User: A phenylalanine with two arginines close by marks this site on valyl-tRNA synthetase from Thermus thermophilus.

The target sequence is: MTPGKLYTLRYEVEGGGFIEIATVRPETVFADQAIAVHPEDERYRHLLGKRARIPLTEVWIPILADPAVEKDFGTGALKVTPAHDPLDYEIGERHGLKPVSVINLEGRMEGERVPEALRGLDRFEARRKAVELFREAGHLVKEEDYT

The starting minibinder is: SEEEDEEEKEEILAEIEEIVKGIEDFFIDMFIYMNEPLLHELGLDKEFRKRLREKGYKAEEIRKEFIEVLKALDKEDAKDMLEEVRKVAKRFER

Modelled complex:
């Protein structure tokens, strides 16, 4: 089985700085409704209540606390994508976050949140193109093999 | 032997079918798209979506056509698919 890729992306934070998110599905970044951190994670406490900008968009999402976040996994900051992950759906229900999908039943990128250059592309073509755009715009921190 | 390999593949597909049957209708689209990266690596994602366009997007059609497209796999690829399906399904059991 071929190992997948883990992408570490940085999201701009209002007022300056970045918060880093690790994901294996970078094409779903555009469906993010929040960034969640553990309420006792001191690395991120100062960011609670601020917003972060989804890379390649003008959409700002809240940075919030949820005790379900595993602060020792990845960066400890979780992108919450209620339409595309069942655990994120549960977090979204607790915080009043509506599911927003960016992949339609045809497997193509769809929706106002999707950058125009990626709309209508097959999700796997969009993944490759999104990663290149993240890299060119300075949002890709690292890319590593992951199993 | 070829006969033993086919029997093992049929058992693997039956396990996958039981897992897929256990995923609630509400989550079936999400479950399938989370498994789609491996379908894509195995060259089956376009055939799967073609089948859905022809048969419909109701939960039972999604389940059925997912299993149907997997019948094209050899035993080793079917084992890989079962491991991925198990991994993905675990996220829905919380």
């Amino acid at each position: 089985m071929t190992p997948g890729k883990l992408y570490t992306l940085r999201y701009e934070v209002e007022g300056g700085g970045f918060i880093e998110i690790a994901t294996v599905r970078p094409e779903t970044v555009f469906a993010d409704q929040a960034i969640a951190v553990h309420p006792e994670d001191e690395r991120y406490r100062h960011l609670l209540g601020k917003r972060a900008r989804i890379p390649l968009t003008e959409v700002w999402i809240p940075i919030l606390a949820d005790p379900a976040v595993e602060k020792d996994f990845g960066t400890g900051a979780l992108k919450v994508t209620p339409a595309h992950d069942p655990l994120d759906y549960e977090i979204g229900e607790r915080h009043g976050l509506k599911p927003v999908s960016v992949i339609n039943l045809e497997g193509r990128m769809e929706g106002e949140r999707v950058p125009e250059a990626l709309r209508g592309l097959d999700r796997f073509e969009a993944r490759r193109k999104a990663v290149e755009l993240f890299r060119e715009a300075g949002h890709l921190v690292k890319e590593e093999d992951y199993t | 032997s070829e006969e033993e390999d086919e029997e093992e593949k049929e058992e693997i597909l039956a396990e996958i079918e039981e897992i897929v049957k256990g995923i609630e209708d509400f989550f079936i689209d999400m479950f399938i798209y989370m498994n789609e990266p491996l379908l894509h690596e195995l060259g089956l994602d376009k055939e799967f979506r073609k089948r859905l366009r022809e048969k419909g997007y109701k939960a039972e059609e999604i389940r059925k056509e997912f299993i149907e497209v997997l019948k094209a796999l050899d035993k080793e690829d079917a084992k890989d698919m079962l491991e991925e399906v198990r991994k993905v399904a675990k996220r829905f059991e919380r």

How do they meet?

Advisor: Every structure and outcome here is a computed prediction, and nothing is measured experimentally. That phenylalanine, target F124, lies against E36, P37 and H40 of binder helix 2, with target R123 and R127 nearby. The same helix also covers target H84, P86 and Y89, while helices 3 and 5 add flanking contacts. Each design is compared with the reference, the best design so far.

User: What do the binder swaps P37V, H40W and D80F do?

Advisor: Predicted binding is sharply reduced. In the reference, P37 and H40 rest on target F124, and D80 in helix 5 meets target M1. The new design cannot be placed reliably, so the cause is unclear.

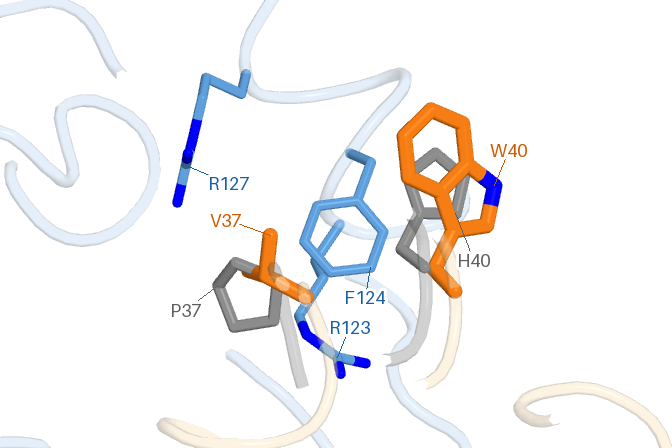
P37V and H40W near target R123, F124 and R127, with old side chains gray, new ones orange and target residues blue. These views use one predicted model apiece and draw its polar contacts as dashes; the description keeps to bonds found in a majority of the models.

User: And R49L, D80F and F92K?

Advisor: This design badly underperforms in silico, with no dependable pose. R49 in helix 3 hydrogen-bonds to the backbone of target L105, which a leucine side chain cannot do. F92 in helix 5 covers target P86, a nonpolar ring that lysine may suit less well.

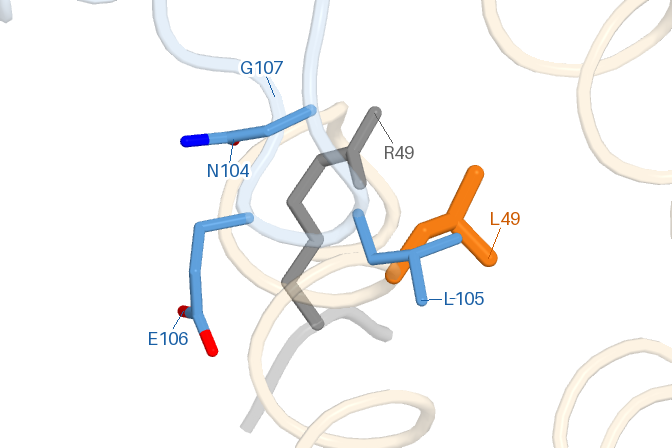
R49L, overlaid on the reference pose, beside target L105, E106 and G107.

User: What about F26E, H40E and L82V?

Advisor: They are expected to reduce affinity greatly, and the binder's placement becomes uncertain. F26 and H40 lie against target Y89 and F124 respectively, and carboxylates may be poor partners for those rings. L82 in helix 5 has no consistent target contact.

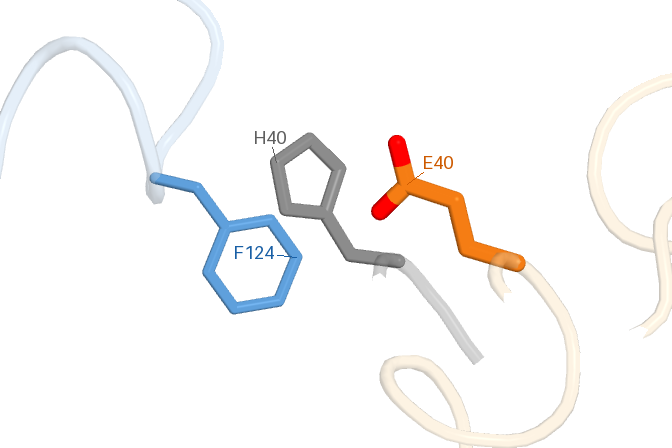
H40E beside target F124.

User: How do D29R, E36P and P37G fare?

Advisor: Predicted binding is greatly reduced, and no trustworthy complex emerges. In the reference, D29 touches target L105, E36 forms a salt bridge with target R123, and P37 meets target F124. Losing the bridge could matter, as could moving a proline and adding a flexible glycine within helix 2.

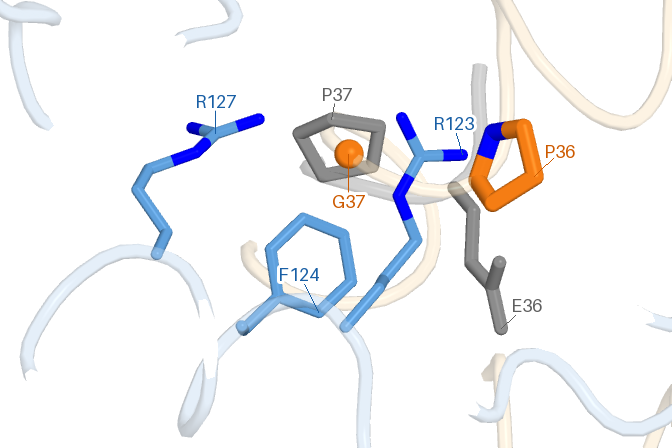
E36P and P37G near target R123, F124 and R127.

User: And F26V, F27S and H40F?

Advisor: The design underperforms by a wide margin in silico and has no clear binding mode. F26 and F27 both lean on target Y89, which smaller side chains probably cover poorly. The effect of swapping H40, beside target F124, cannot be separated out.

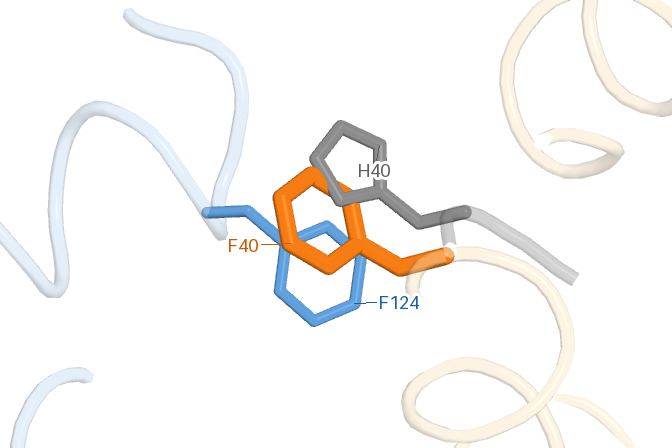
H40F next to target F124.

User: What happens with P37D, K87E and R91K?

Advisor: Predicted binding is greatly improved, and all three swaps enter the reference. Where P37 touched target F124, D37 forms salt bridges with target R25 and R127. In helix 5, position 87 has no lasting contact before or after, while K91 gives up arginine's bridge to target D85 and only grazes target P86. Binder M34 gains a backbone hydrogen bond to target R25, and binder L38 and E84 now reach target T2. Pairing an acid with two arginines is the likeliest explanation, though the swaps are not isolated.

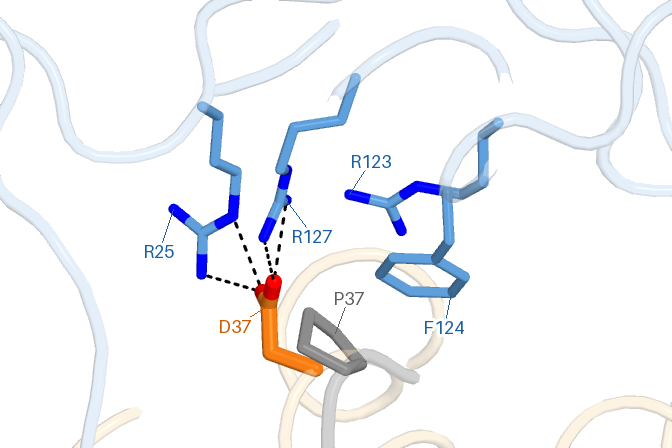
P37D among target R25, R123, F124 and R127.

User: What do L38K, E84P and F92Y do?

Advisor: A large reduction in affinity is expected. K38 loses leucine's contact with target T2, and P84 trades a hydrogen bond to T2 for contact with target M1, possibly straining helix 5 too. Y92 still covers target P86. Binder K91 gains a bridge to target D85, but binder R49 comes near the like-charged target R123.

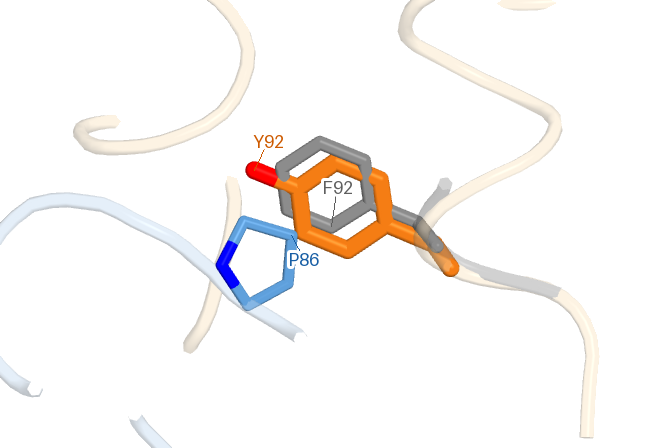
F92Y beside target P86.

User: And F26L, D37Y and L38F?

Advisor: In silico, this design falls far short of the reference and cannot be positioned with confidence. Tyrosine lacks the charge behind D37's bridges to target R25 and R127, a plausible cost. The residues touching target Y89 and T2 change as well.

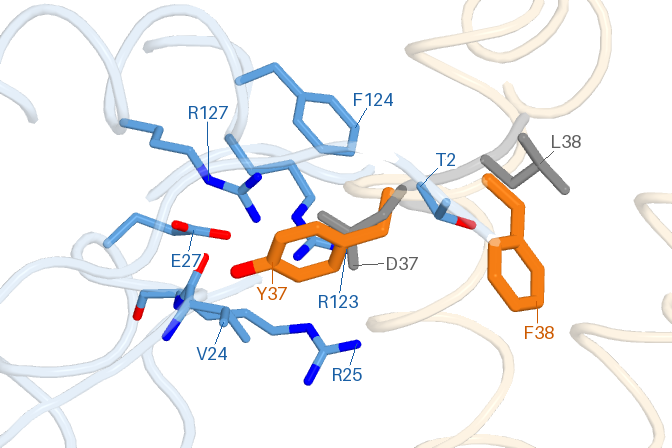
D37Y and L38F, overlaid on the reference pose, near target T2, R25 and R127.

User: How about D29N, K46L and E84Y?

Advisor: Predicted binding is essentially unchanged, so the reference stays. Position 29 just brushes target L105 either way, and position 46 in helix 3 has no stable contact. Y84 lies against target T2 and P3, perhaps making up for its lost hydrogen bond to T2. Binder Y33 and L38 also lose packing against target H84 and T2, respectively.

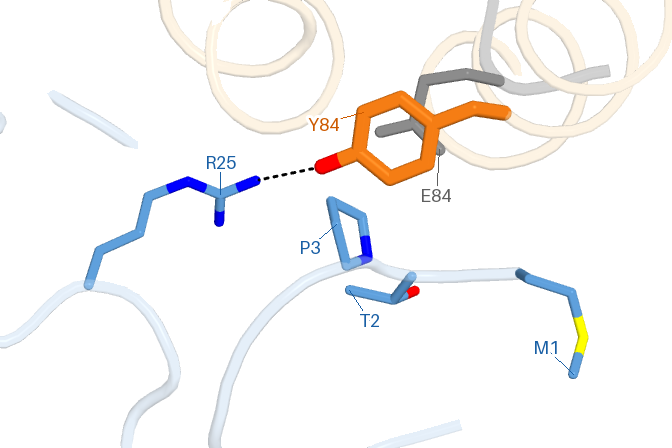
E84Y near target M1, T2 and P3.

User: What comes of E17L, M34Q and E41Y?

Advisor: Predicted binding is much reduced. Q34 keeps the backbone hydrogen bond to target R25 and adds a bond to the backbone of target H84, but loses methionine's packing against R25 and P86. The binder shifts, and its Y33 stops packing against H84. Neither Y41, replacing a glutamate that skims target T2, nor L17 in helix 1 holds a contact. Position 34 may need a nonpolar side chain.

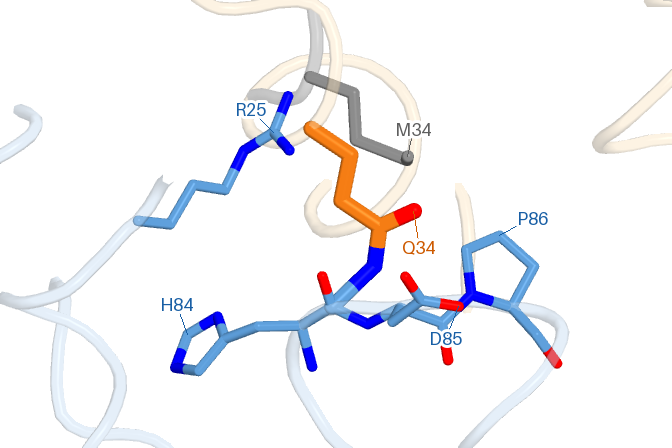
M34Q among target R25, H84 and P86.

User: And E36N, D37L and E83N?

Advisor: The design strongly underperforms in silico, with no credible pose. E83 in helix 5 hardly reaches target M1, so the likelier cause is removing both acids that pair with target R25, R123 and R127.

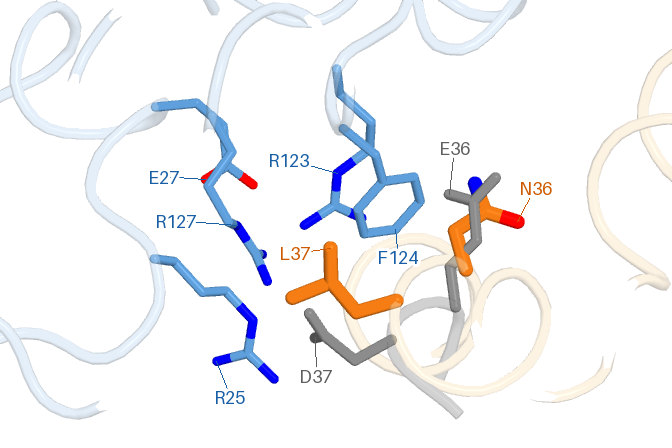
D37L and E36N, overlaid on the reference pose, near target R25, R123 and R127.

User: What about L38K, H40E and Y57I?

Advisor: These swaps are expected to reduce affinity substantially. E40 still touches target F124, and loop residue I57 still touches target L105. However, binder positions 38 and 84 both let go of target T2, and binder M30 loses target A83. Both designs containing L38K lose the T2 contacts, which casts suspicion on that swap without isolating it.

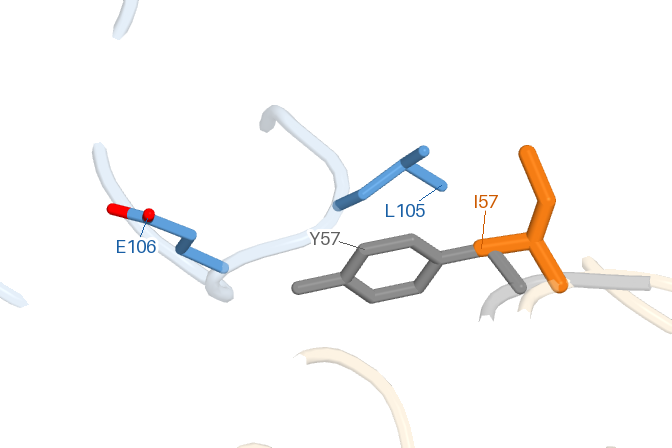
Y57I beside target L105 and E106.

User: How do N35V, E41Y and D45F fare?

Advisor: This design outperforms the reference in silico and replaces it, carrying all three swaps forward. D45 in helix 3 sat near the like-charged target D122, whereas F45 nestles against D122, R123 and F124. Y41 exchanges a glancing contact with target T2 for packing against P3, and position 35 stays without a regular partner. Replacing repulsion with packing plausibly helps, though the credit may be shared.

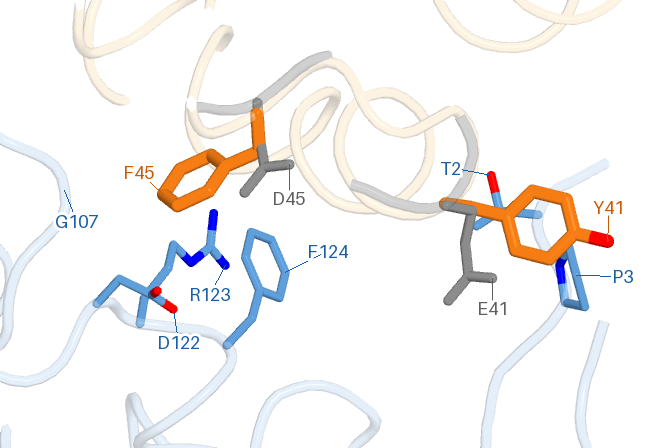
D45F and E41Y near target P3, D122, R123 and F124.

User: And M30F, K91E and R94Y?

Advisor: Predicted binding is reduced. F30 keeps methionine's contacts with target A83 through P86 and also reaches Y89, while binder F27 moves from Y89 to P86, so the ring may crowd its neighbour. Position 91 still only grazes target P86, and terminal Y94 loses a faint contact with target E90.

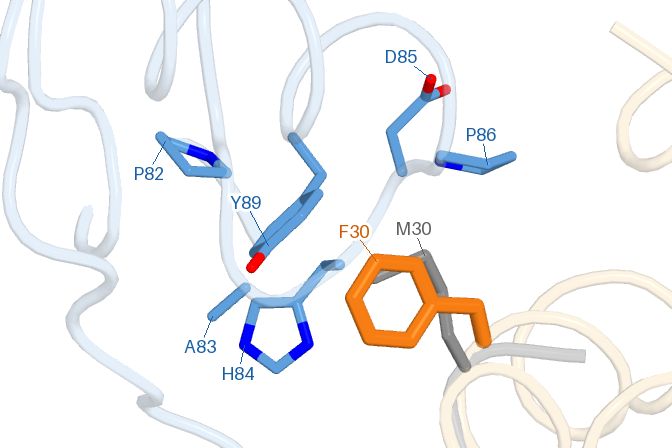
M30F near target A83, H84, D85, P86 and Y89.

User: What do E36D, F45Y and R53W do?

Advisor: The design underperforms heavily in silico. D36 keeps the bridge to target R123, and W53 in helix 3 rests more fully on target E106. Y45 hydrogen-bonds to target D122 and the G107 backbone but no longer packs against R123. Binder R49 loses target G107, and binder E84 loses its bond to target T2. With gains alongside losses, the contacts do not readily explain so large a drop.

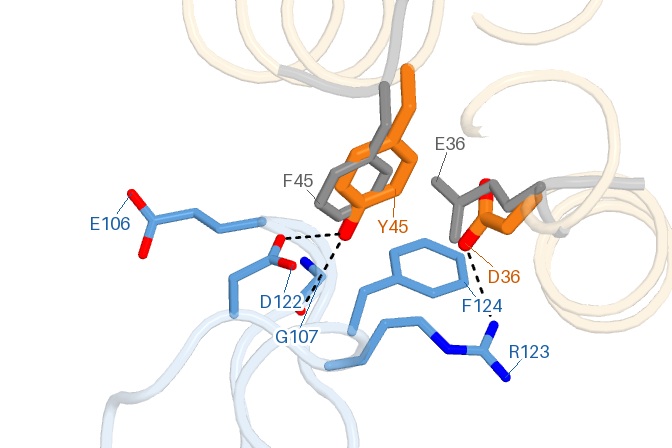
F45Y and E36D near target G107, D122, R123 and F124.

User: Which design is best overall?

Advisor: The one carrying N35V, P37D, E41Y, D45F, K87E and R91K, whose predicted binding is far improved over the start, with a confidently modelled interface.

Its sequence is: SEEEDEEEKEEILAEIEEIVKGIEDFFIDMFIYMVEDLLHYLGLFKEFRKRLREKGYKAEEIRKEFIEVLKALDKEDAKDMLEEVREVAKKFER

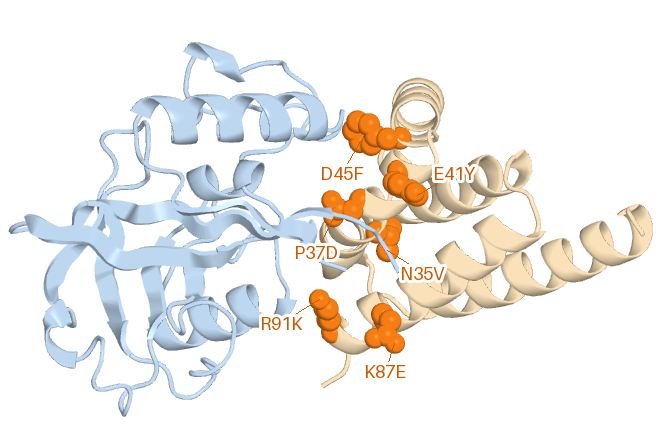
The final complex, with the target pale blue, the binder pale orange and side chains that differ from the start as orange spheres.

User: What does this target want from a binder?

Advisor: The predictions favor acids at binder positions 36 and 37, facing target R123, R25 and R127. Along the same helix, they favor aromatics at 26 and 27 against target Y89, methionines at 30 and 34 around target P86, tyrosine at 33 by target H84 and I103, and histidine at 40 on target F124. Binder L38, Y41 and E84 hold target T2 and P3. On the flanks, the favored residues are phenylalanine at 45 beside target D122, arginine at 49 for the backbone of target L105, and phenylalanine at 92 over target P86.

Because swaps come in groups, each preference is an inference. The predictions argue against neutralizing the acid pair, placing an acid near target D122, making 34 or 38 polar, shrinking 26 and 27, or enlarging 30. Extra hydrogen bonds alone do not ensure better predicted binding.